The binder covers a surface of the HTH-type transcriptional regulator GltR formed by a strand, an adjoining helix and nearby loops. It is a 74-residue minibinder that meets this surface with its first helix, its first strand and the loop between them. All structures and changes in binding described here are computed, not measured.

Target sequence: MSSIRFLRTFIAVAEEGSFAAAADRVALTSAAVGQQMRALEDEMRRTLFERNHRQTSLSRDGTLLLPRARRLVADYEAMLEDPDRDLRMEGEITLGGIISAMGLLANCLVQLKAIHPKVSVTLTSARSDELAPLLLAGELDAAVVVKSPRQEFKGLSCSRLYDEPLILLASAQAHAKTPDITELLATQPYIRYDRNTATGSKADRVLHRLRVKPQEILELNSILGIAALVRQQVGVSLVPLLQNVHWNKDPALKVLPLPGPQEFRSISIVEQGRKRHLTGEINRLLRMAFDLRGSP

Starting binder: MSDDSSSDEEFFKRIYRAFPEMFDAFDSDESDDFRLSFNFGGVKFTIILSPGDDMPEELKRAFERFYEAFKKRR

Computed backbone of the complex, before any changes:
């Protein structure tokens, strides 16, 4: 009777959107996740997932269960927490992160230091594929990474922090002249984000859905580099809205939400598990910072 | 075709003006090199720079070669 474990797995499936991603998060195989979900459905005598979809989605009963499962698991985990959690923590932690998350991590660490002044943090920035081996080798206690389907963190906790939605970035001048998104894409030079990435492929899906064939003039693998080009009125681009950018407050830029189904880039935290009280506090502070910024 | 070389020249000047900002904030979360490809007016050009390269100078030289090739083909 391991209903709490099964509820934790259920939450992971619901939040990650797939059995494979949930398996990464709870440190199980996809087959084991499937077995736990079947056992949970048998115990609840309810179908929790839609039967006829390629993607994993919740049924009506699954949607109703999710908030209750979250409260129960949170309460259970609070019972298991170190009684000294409410006391000021101390110790050393080695944290990694992708370059675009450094601002978020830095703000998190300022807050951590204010609350727990005796915690010492070493912060390393690198690409996701550089961080993964360091994390698996135990040289990092936790890392913030771009979660891709091909990355496996067997034996480690991997949980989604936030999604960066794909948006149309345009200069304020171009948008003032042409407010319509489809017309902007059709008439302005198009700056492509690296087609060899999952993000680039998602941008292509958006163009296809909107039935637009833009005049592609440039391709580069730097989202901030694309923003520099858009600010100089070179063109427009479909890019993820990065955390800690202030594009909405930049008078030279317009961030335009896309119509239809949202595409996004997923950012996750991966935790080694040996210093869970410290990495858990970092995870909590990161989630609070995102929630206070007003997630759409 | 767009109707004059001064419009094209202004377009390329805008790209050139973006270079300092592009170098200050190189963000390669998903790849290990900087890649920039141009496909404008029938001229195709690709630059690949490693993080250890002198990126501003290498990109400037590559862009100048691209601009001269574009002017030639008009």
């Amino acid at each position: 009777m391991s209903s709490i474990r099964f509820l934790r797995t259920f939450i992971a499936v619901a939040e990650e959107g797939s059995f494979a991603a949930a398996a990464d998060r709870v440190a199980l195989t996809s087959a084991a996740v499937g077995q736990q979900m079947r056992a949970l459905e048998d115990e609840m005598r309810r179908t929790l997932f839609e039967r006829n979809h390629r993607q994993t989605s919740l049924s009506r009963d699954g949607t109703l269960l999710l908030p209750r499962a979250r409260r129960l698991v949170a309460d259970y985990e609070a019972m298991l927490e170190d009684p000294d959690r409410d006391l000021r923590m101390e110790g050393e932690i080695t944290l990694g992160g992708i370059i675009s998350a450094m601002g978020l991590l830095a703000n998190c660490l300022v807050q951590l230091k204010a609350i727990h002044p005796k915690v010492s943090v070493t912060l390393t920035s690198a690409r996701s594929d550089e961080l993964a081996p360091l994390l698996l080798a135990g040289e990092l206690d936790a890392a913030v990474v771009v979660k891709s389907p091909r990355q496996e963190f067997k034996g480690l906790s991997c949980s989604r922090l936030y999604d960066e939605p794909l948006i149309l970035l345009a200069s304020a001048q171009a948008h003032a002249k042409t407010p319509d998104i489809t017309e902007l894409l059709a008439t302005q030079p198009y700056i492509r984000y690296d087609r060899n990435t999952a993000t680039g492929s998602k941008a292509d899906r958006v163009l296809h859905r909107l039935r637009v064939k833009p005049q592609e003039i440039l391709e580069l693998n730097s989202i901030l580099g694309i923003a520099a080009l858009v600010r100089q009125q070179v063109g427009v681009s479909l890019v993820p809205l990065l955390q800690n950018v202030h594009w909405n407050k930049d008078p030279a830029l317009k961030v335009l939400p896309l119509p239809g189904p949202q595409e996004f880039r997923s950012i996750s935290i991966v935790e080694q598990g040996r210093k869970r009280h410290l990495t858990g506090e970092i995870n909590r502070l990161l989630r609070m910072a995102f929630d206070l910024r007003g997630s759409p | 075709m767009s109707d004059d070389s001064s419009s094209d020249e202004e377009f390329f000047k805008r790209i050139y003006r973006a270079f300092p900002e592009m170098f200050d904030a190189f963000d390669s979360d998903e790849s290990d090199d900087f890649r920039l490809s141009f496909n404008f007016g029938g001229v195709k050009f690709t630059i690949i720079l490693s993080p250890g390269d002198d990126m501003p100078e290498e990109l400037k030289r590559a862009f100048e070669r691209f601009y001269e090739a574009f002017k030639k083909r008009r």

Residues numbered above 74 belong to the target. Each mutant is built on the running best, initially the starting binder, and compared with it.

The first mutant changes phenylalanine 11 to histidine, aspartate 29 to asparagine and asparagine 39 to threonine. Helix residue Phe11 rests on the target's Ile217 and Val234, loop residue Asp29 hydrogen-bonds to Ser100 and pairs with Arg265, and strand residue Asn39 bonds backbone to backbone with Ile217. The mutant ranks lower and cannot be placed reliably on the target. Polar histidine may suit the hydrophobic site poorly, though no substitution is isolated.

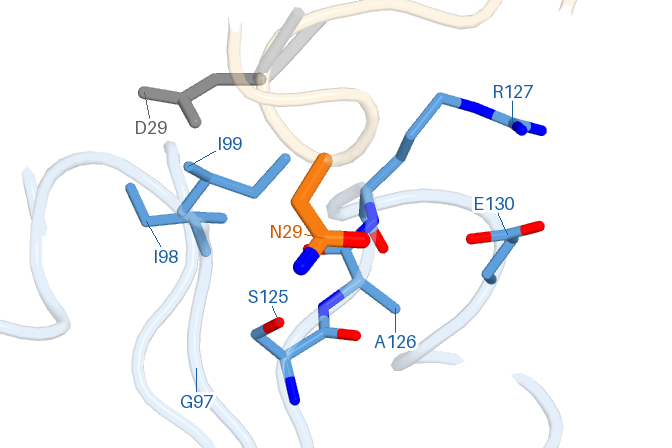
Aspartate 29 to asparagine near Ile98, Ile99 and Arg127, with the old side chain gray, the new one orange and target residues blue. In every panel, a dashed line is a polar contact in that particular model; some don't hold up in repeat predictions, and the text doesn't count them.

Aspartate 29 to asparagine is next combined with arginine 35 to isoleucine and phenylalanine 38 to isoleucine. In the strand, Arg35 bonds to the target's Asn221 and forms a salt bridge with Asp194, while Phe38 lies against Leu218. The combination is predicted to be helpful and becomes the running best. Asn29 only grazes Ile99, Ile35 keeps the backbone bonds, and Ile38 still meets Leu218. Isoleucine favors strand conformations, which may outweigh the lost salt bridges.

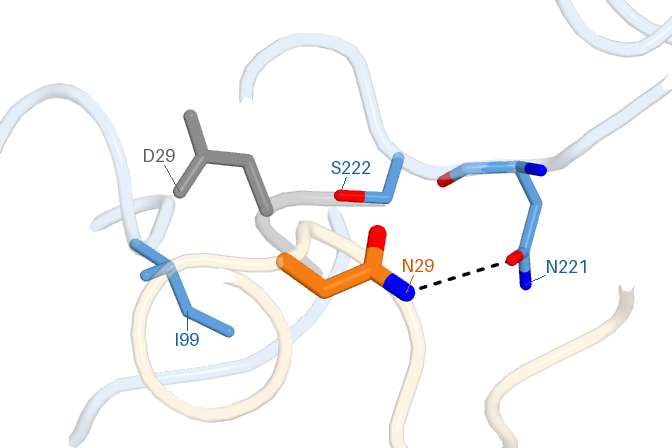
Aspartate 29 to asparagine, with target residues Ile99, Asn221 and Ser222.

Another mutant takes asparagine 29 to aspartate, phenylalanine 34 to valine and serine 37 to arginine. Asn29 has little contact, Phe34 brushes the target's Leu220 and Asn221, and Ser37 pairs with the backbone of Glu219. Together the substitutions are expected to hurt. Asp29 regains its polar contacts and Arg37 forms a salt bridge with Glu219, while Val34 leaves Leu220 and Ile35 stops resting on Asn221. These mixed changes do not explain the result.

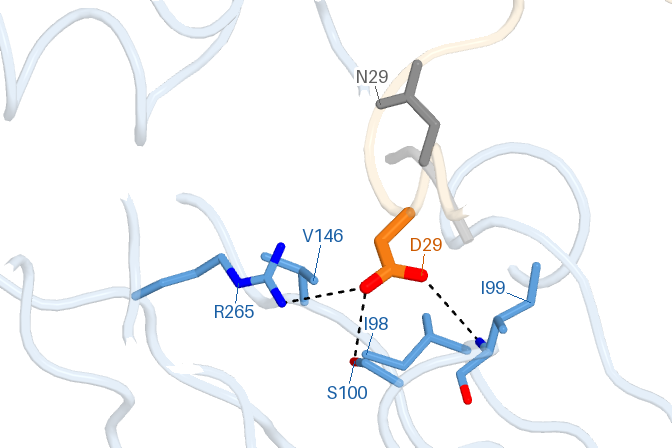
Asparagine 29 to aspartate, with target residues Ile98, Ile99, Ser100 and Arg265.

Aspartate 4 to glutamate, serine 28 to threonine and isoleucine 35 to proline follow. Asp4 has no lasting contact, Ser28 skims the target's Ile99, and Ile35 bonds through its backbone to Asn221. This set is predicted to be harmful, and the complex has no dependable arrangement. Proline is the likely cause, since it lacks the amide hydrogen used in strand pairing.

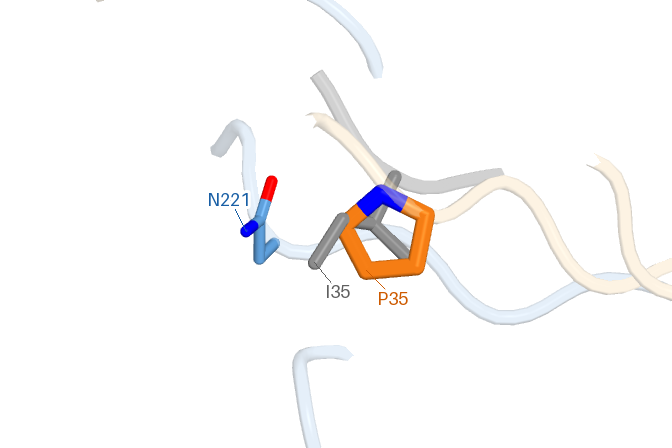
Isoleucine 35 to proline beside the target's Asn221.

In the helix, arginine 17 to histidine accompanies alanine 18 to threonine and glutamate 21 to glutamine. Arg17 hydrogen-bonds to the target's Gln232, Ala18 sits against Ala228, Leu229 and Gln232, and Glu21 forms a salt bridge with Arg231. The mutant ranks lower. Thr18 keeps the same neighbors, but His17 loses Gln232 and Gln21 loses the charge pair. A shorter side chain and an uncharged one plausibly serve these polar partners less well.

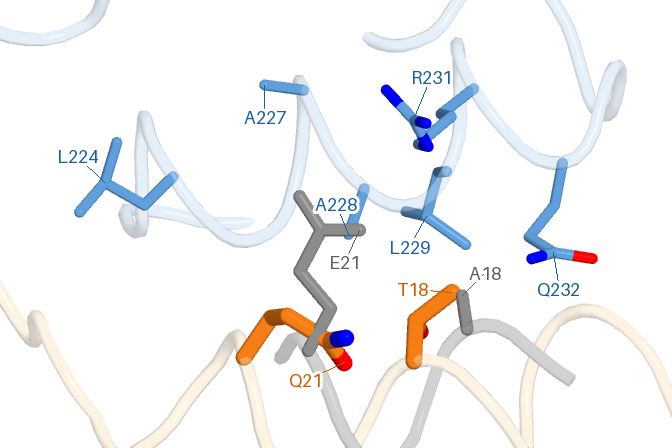
Alanine 18 to threonine and glutamate 21 to glutamine, with the target's Ala228, Leu229, Arg231 and Gln232.

The next substitutions are aspartate 27 to leucine, asparagine 29 to tyrosine and aspartate 32 to serine. Asp27 makes no stable contact, Asn29 grazes the target's Ile99, and loop residue Asp32 lies near the similarly charged Glu130. They are predicted to be harmless but bring no gain, so the running best stands. Tyr29 settles on Ile99 and Ser32 hydrogen-bonds to Glu130, contacts that apparently add little in this flexible-looking segment.

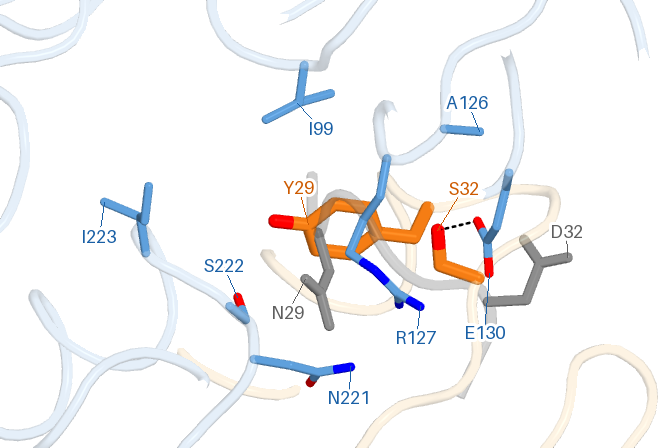
Aspartate 32 to serine and asparagine 29 to tyrosine, with the target's Ile99, Arg127 and Glu130.

Arginine 14 to lysine is then paired with alanine 18 to arginine. Arg14 hydrogen-bonds to the backbone of the target's Gln233, and Ala18 fits against Ala228, Leu229 and Gln232. The pair is expected to hurt badly, and no credible placement emerges. Arginine is probably too large for the space between the helices, although lysine may also fail to replace the Arg14 bond.

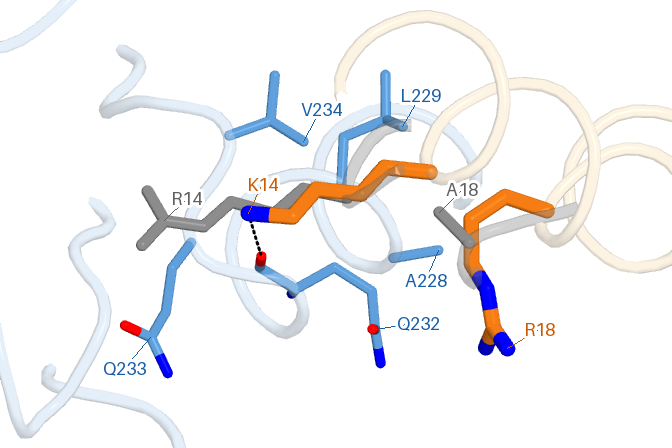
Arginine 14 to lysine and alanine 18 to arginine, with the target's Ala228, Leu229, Gln232 and Gln233.

A further mutant changes isoleucine 15 to methionine, glutamate 21 to tyrosine and asparagine 29 to aspartate. Ile15 contacts the target's Leu218, Leu229 and Val234, Glu21 pairs with Arg231, and Asn29 is at the fringe of Ile99. It ranks higher and becomes the running best. Met15 keeps the same partners, while Tyr21 loses the salt bridge and Asp29 stays peripheral. Flexible methionine may fit the hydrophobic patch better, but the contacts show no clear cause.

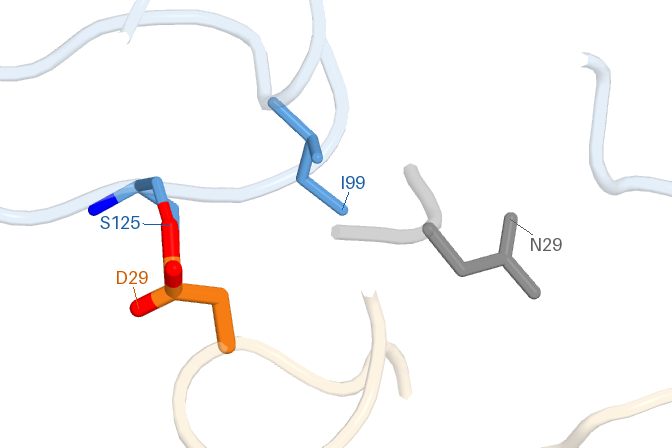
Asparagine 29 to aspartate, with target residues Ile99 and Ser125.

Tyrosine 21 to valine comes with phenylalanine 34 to tyrosine. Tyr21 lightly touches the target's Ala228, and Phe34, at the start of the strand, now rests on Leu220 and Ser222. The mutant ranks far lower, with its position on the target uncertain. Valine is a poor helix former, and the added hydroxyl may be hard to accommodate near Leu220. Either could be responsible.

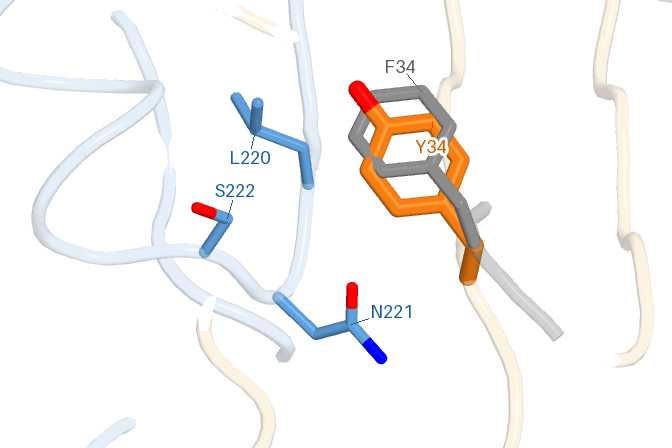
Phenylalanine 34 to tyrosine, with the target's Leu220, Asn221 and Ser222.

Phenylalanine 11 to tyrosine, aspartate 33 to histidine and serine 37 to histidine are made together. Phe11 covers the target's Ile217 and Val234, while the backbones of Asp33 and Ser37 bond to Asn221 and Glu219, respectively. The set is predicted to be harmful. Both histidines preserve the backbone bonds, but Tyr11 trades Ile217 for Pro189. As with histidine at position 11, a more polar ring seems unwelcome.

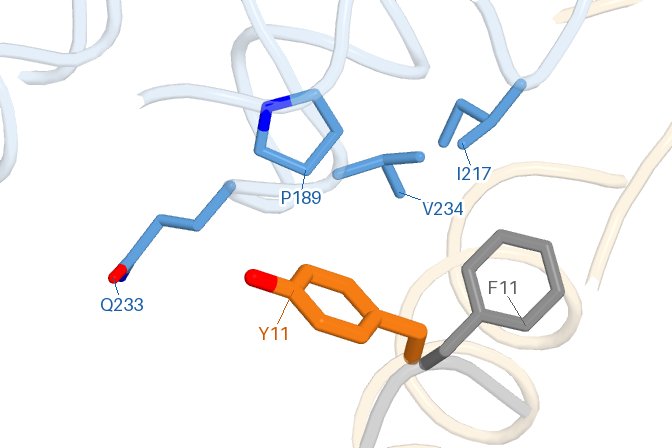
Phenylalanine 11 to tyrosine, with the target's Pro189, Ile217 and Val234.

Serine 28 to threonine and serine 37 to arginine now appear as a pair. Ser28, at the helix end, has no persistent contact, and Ser37 meets the target's Glu219 only through its backbone. The pair is expected to help and enters the running best. Thr28 reaches Asn221, and Arg37 adds side-chain contact and a salt bridge with Glu219. Charge complementarity may contribute, but both substitutions also occurred in lower-ranking mutants, so context appears to matter.

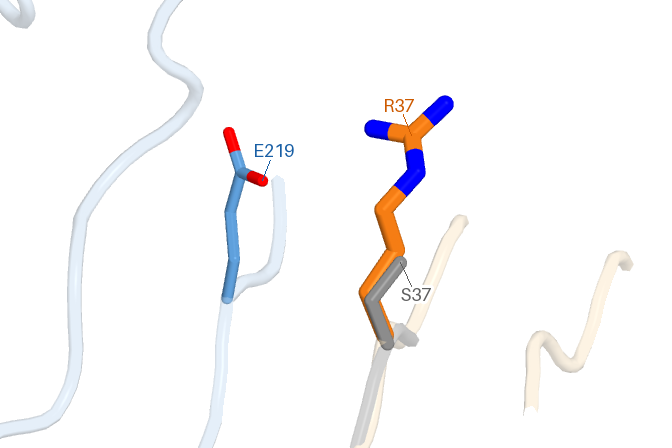
Serine 37 to arginine beside the target's Glu219.

Glutamate 30 to leucine is tested with phenylalanine 34 to valine. Loop residue Glu30 touches the target's Thr197, and Phe34 lies on Leu220 and Ser222. The mutant ranks about level and is not kept. Leu30 brushes Ile99, and Val34 only skims Leu220 and Asn221. The ring at position 34 seems dispensable, unless opposing effects cancel.

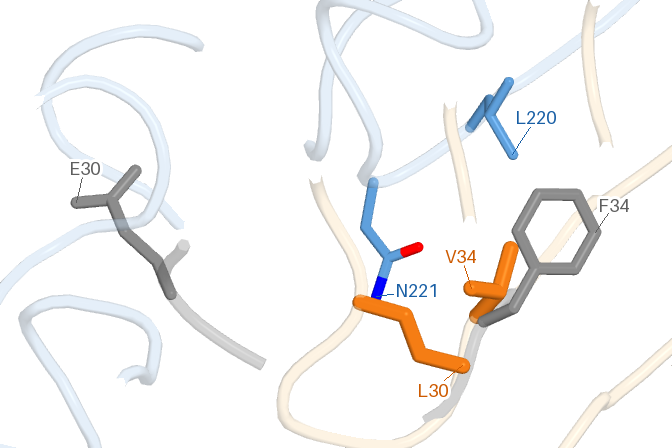
Glutamate 30 to leucine and phenylalanine 34 to valine, with the target's Leu220 and Asn221.

Threonine 28 to asparagine is joined by leucine 36 to threonine. Thr28 contacts the target's Asn221, and strand residue Leu36 lies across Leu218 and Leu220. These substitutions are predicted to be very harmful, leaving no trustworthy model of the complex. Smaller, polar threonine probably covers the target's leucines poorly, though Asn28 may share the blame.

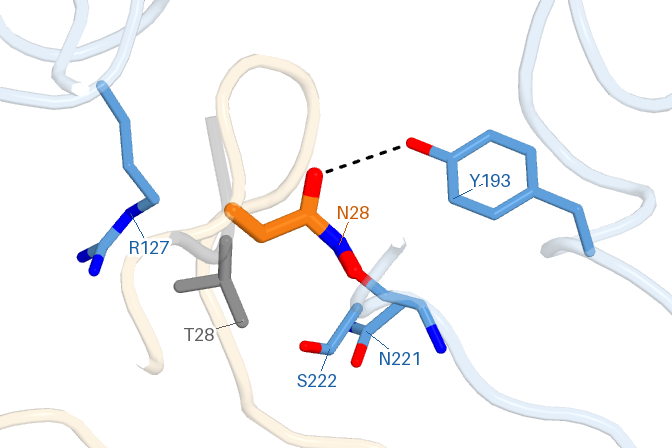
Threonine 28 to asparagine, with the target's Arg127, Tyr193, Asn221 and Ser222.

The following mutant carries arginine 14 to methionine, threonine 28 to valine and phenylalanine 40 to glycine. Arg14 lies along the target's Gln232, Gln233 and Val234, bonding to the Gln233 backbone. Thr28 touches Asn221, and strand residue Phe40 contacts Ile217. The mutant ranks lower. Met14 retains only Val234, Val28 shifts to Arg127, and Gly40 scarcely reaches Ile217. Phe11 and Met15 also lose hydrophobic contacts, suggesting that the helix is less well seated.

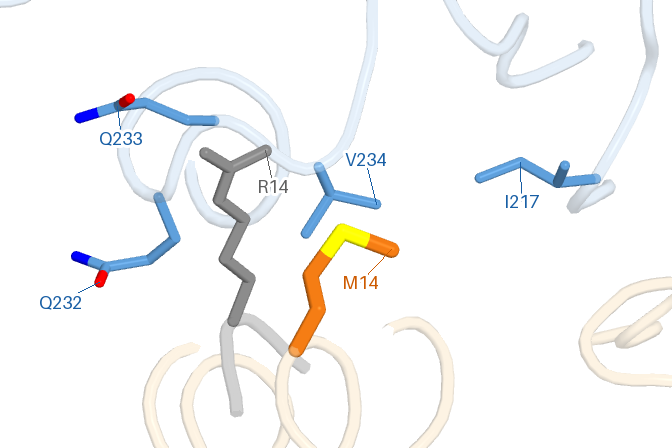
Arginine 14 to methionine, with the target's Ile217, Gln232, Gln233 and Val234.

Tyrosine 21 to alanine, phenylalanine 26 to tyrosine and aspartate 27 to glycine all alter the helix. Tyr21 and Phe26 graze the target's Ala228 and Ile99, respectively, while Asp27 now hydrogen-bonds to Ser222 and the backbone of Ile223 and Leu224. The set is expected to hurt considerably. All the new residues make only faint contact, and Gly27 loses those bonds. Since leucine was tolerated there earlier, glycine's flexibility or the added hydroxyl of Tyr26 may matter as much as the lost bonds.

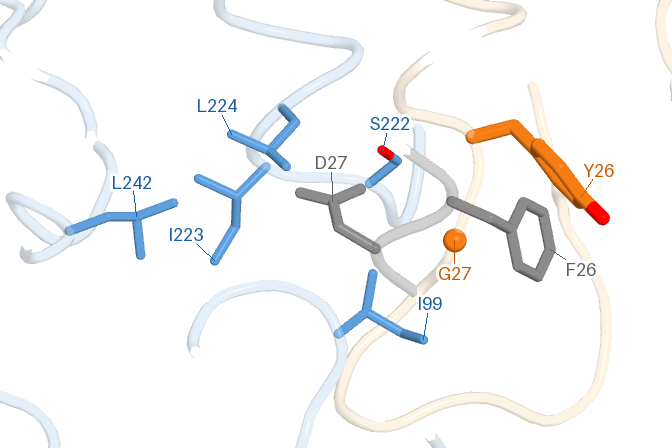
Aspartate 27 to glycine and phenylalanine 26 to tyrosine, with the target's Ser222, Ile223 and Leu224.

Tyrosine 21 to glutamate is next combined with glutamate 30 to leucine. Tyr21 has only marginal contact with the target's Ala228, and Glu30 touches Thr197. The pair is predicted to be helpful and is carried forward. Glu21 restores the salt bridge with Arg231, and Leu30 rests on Ile99. Leu30 brought no gain alongside Val34, so the charge pair is the likelier contributor.

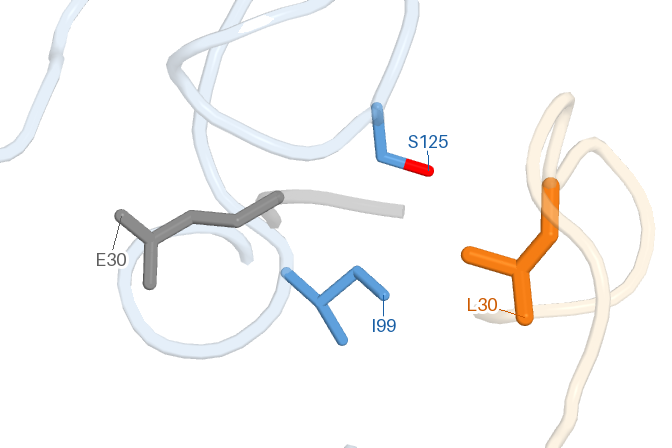
Glutamate 30 to leucine, with target residues Ile99 and Ser125.

Aspartate 32 to histidine, phenylalanine 34 to valine and phenylalanine 40 to tyrosine make up another mutant. Asp32 pairs with the target's Arg127 but sits close to Glu130, Phe34 lies on Leu220 and Ser222, and Phe40 skims Ile217. It ranks higher and becomes the running best. His32 contacts both Arg127 and Glu130 without charge repulsion, and Tyr40 remains peripheral. Phe26 takes over Leu220 and Ser222, possibly using space freed by Val34. Neither change alone can be credited.

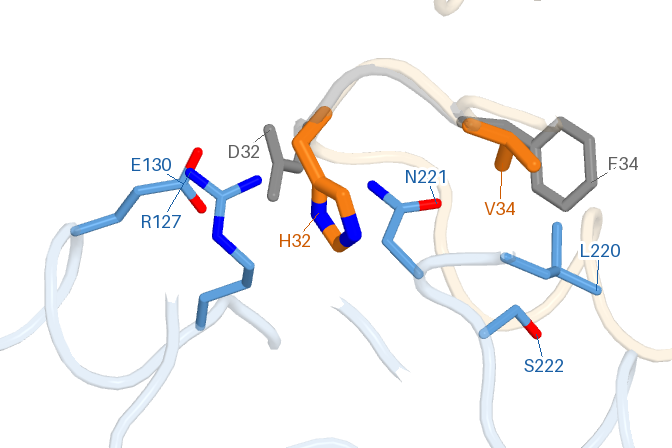
Aspartate 32 to histidine and phenylalanine 34 to valine, with the target's Arg127, Glu130, Leu220 and Ser222.

That mutant is the best overall. It ranks far higher than the start in predicted binding, and its interface is modelled with confidence. It differs from the start by Met15, Thr28, Leu30, His32, Val34, Ile35, Arg37, Ile38 and Tyr40.

Final binder: MSDDSSSDEEFFKRMYRAFPEMFDAFDTDLSHDVILRINYGGVKFTIILSPGDDMPEELKRAFERFYEAFKKRR

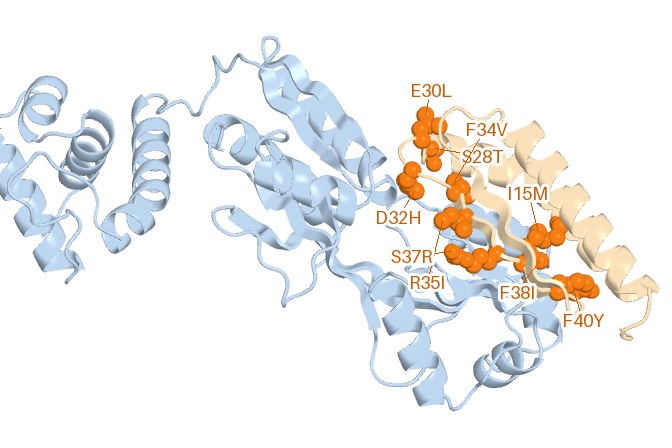
The final complex, with the target pale blue, the binder pale orange and side chains that differ from the start as orange spheres.

For this target, the predictions favor a binder strand that pairs through positions 35, 37 and 39 with the backbone of Asn221, Glu219 and Ile217. Hydrophobic side chains carry the center: Leu36 and Ile38 from the strand, and Phe11, Met15, Met22 and Phe26 from the helix, together covering the target's Ile217, Leu218, Leu220, Leu229 and Val234. A small residue at position 18 leaves room for the target's helix.

At the rim, the predictions favor Arg14 and Arg17 against the target's Gln233 and Gln232, Glu21 opposite Arg231, and Arg37 opposite Glu219. Histidine suits position 32, between the opposite charges of Arg127 and Glu130, while position 29 accepts varied side chains. The substitutions to avoid, all inferred from combined mutants, are proline in the paired strand, a long side chain at 18, glycine at 27 or 40, and added polarity at 11, 26, 34 or 36.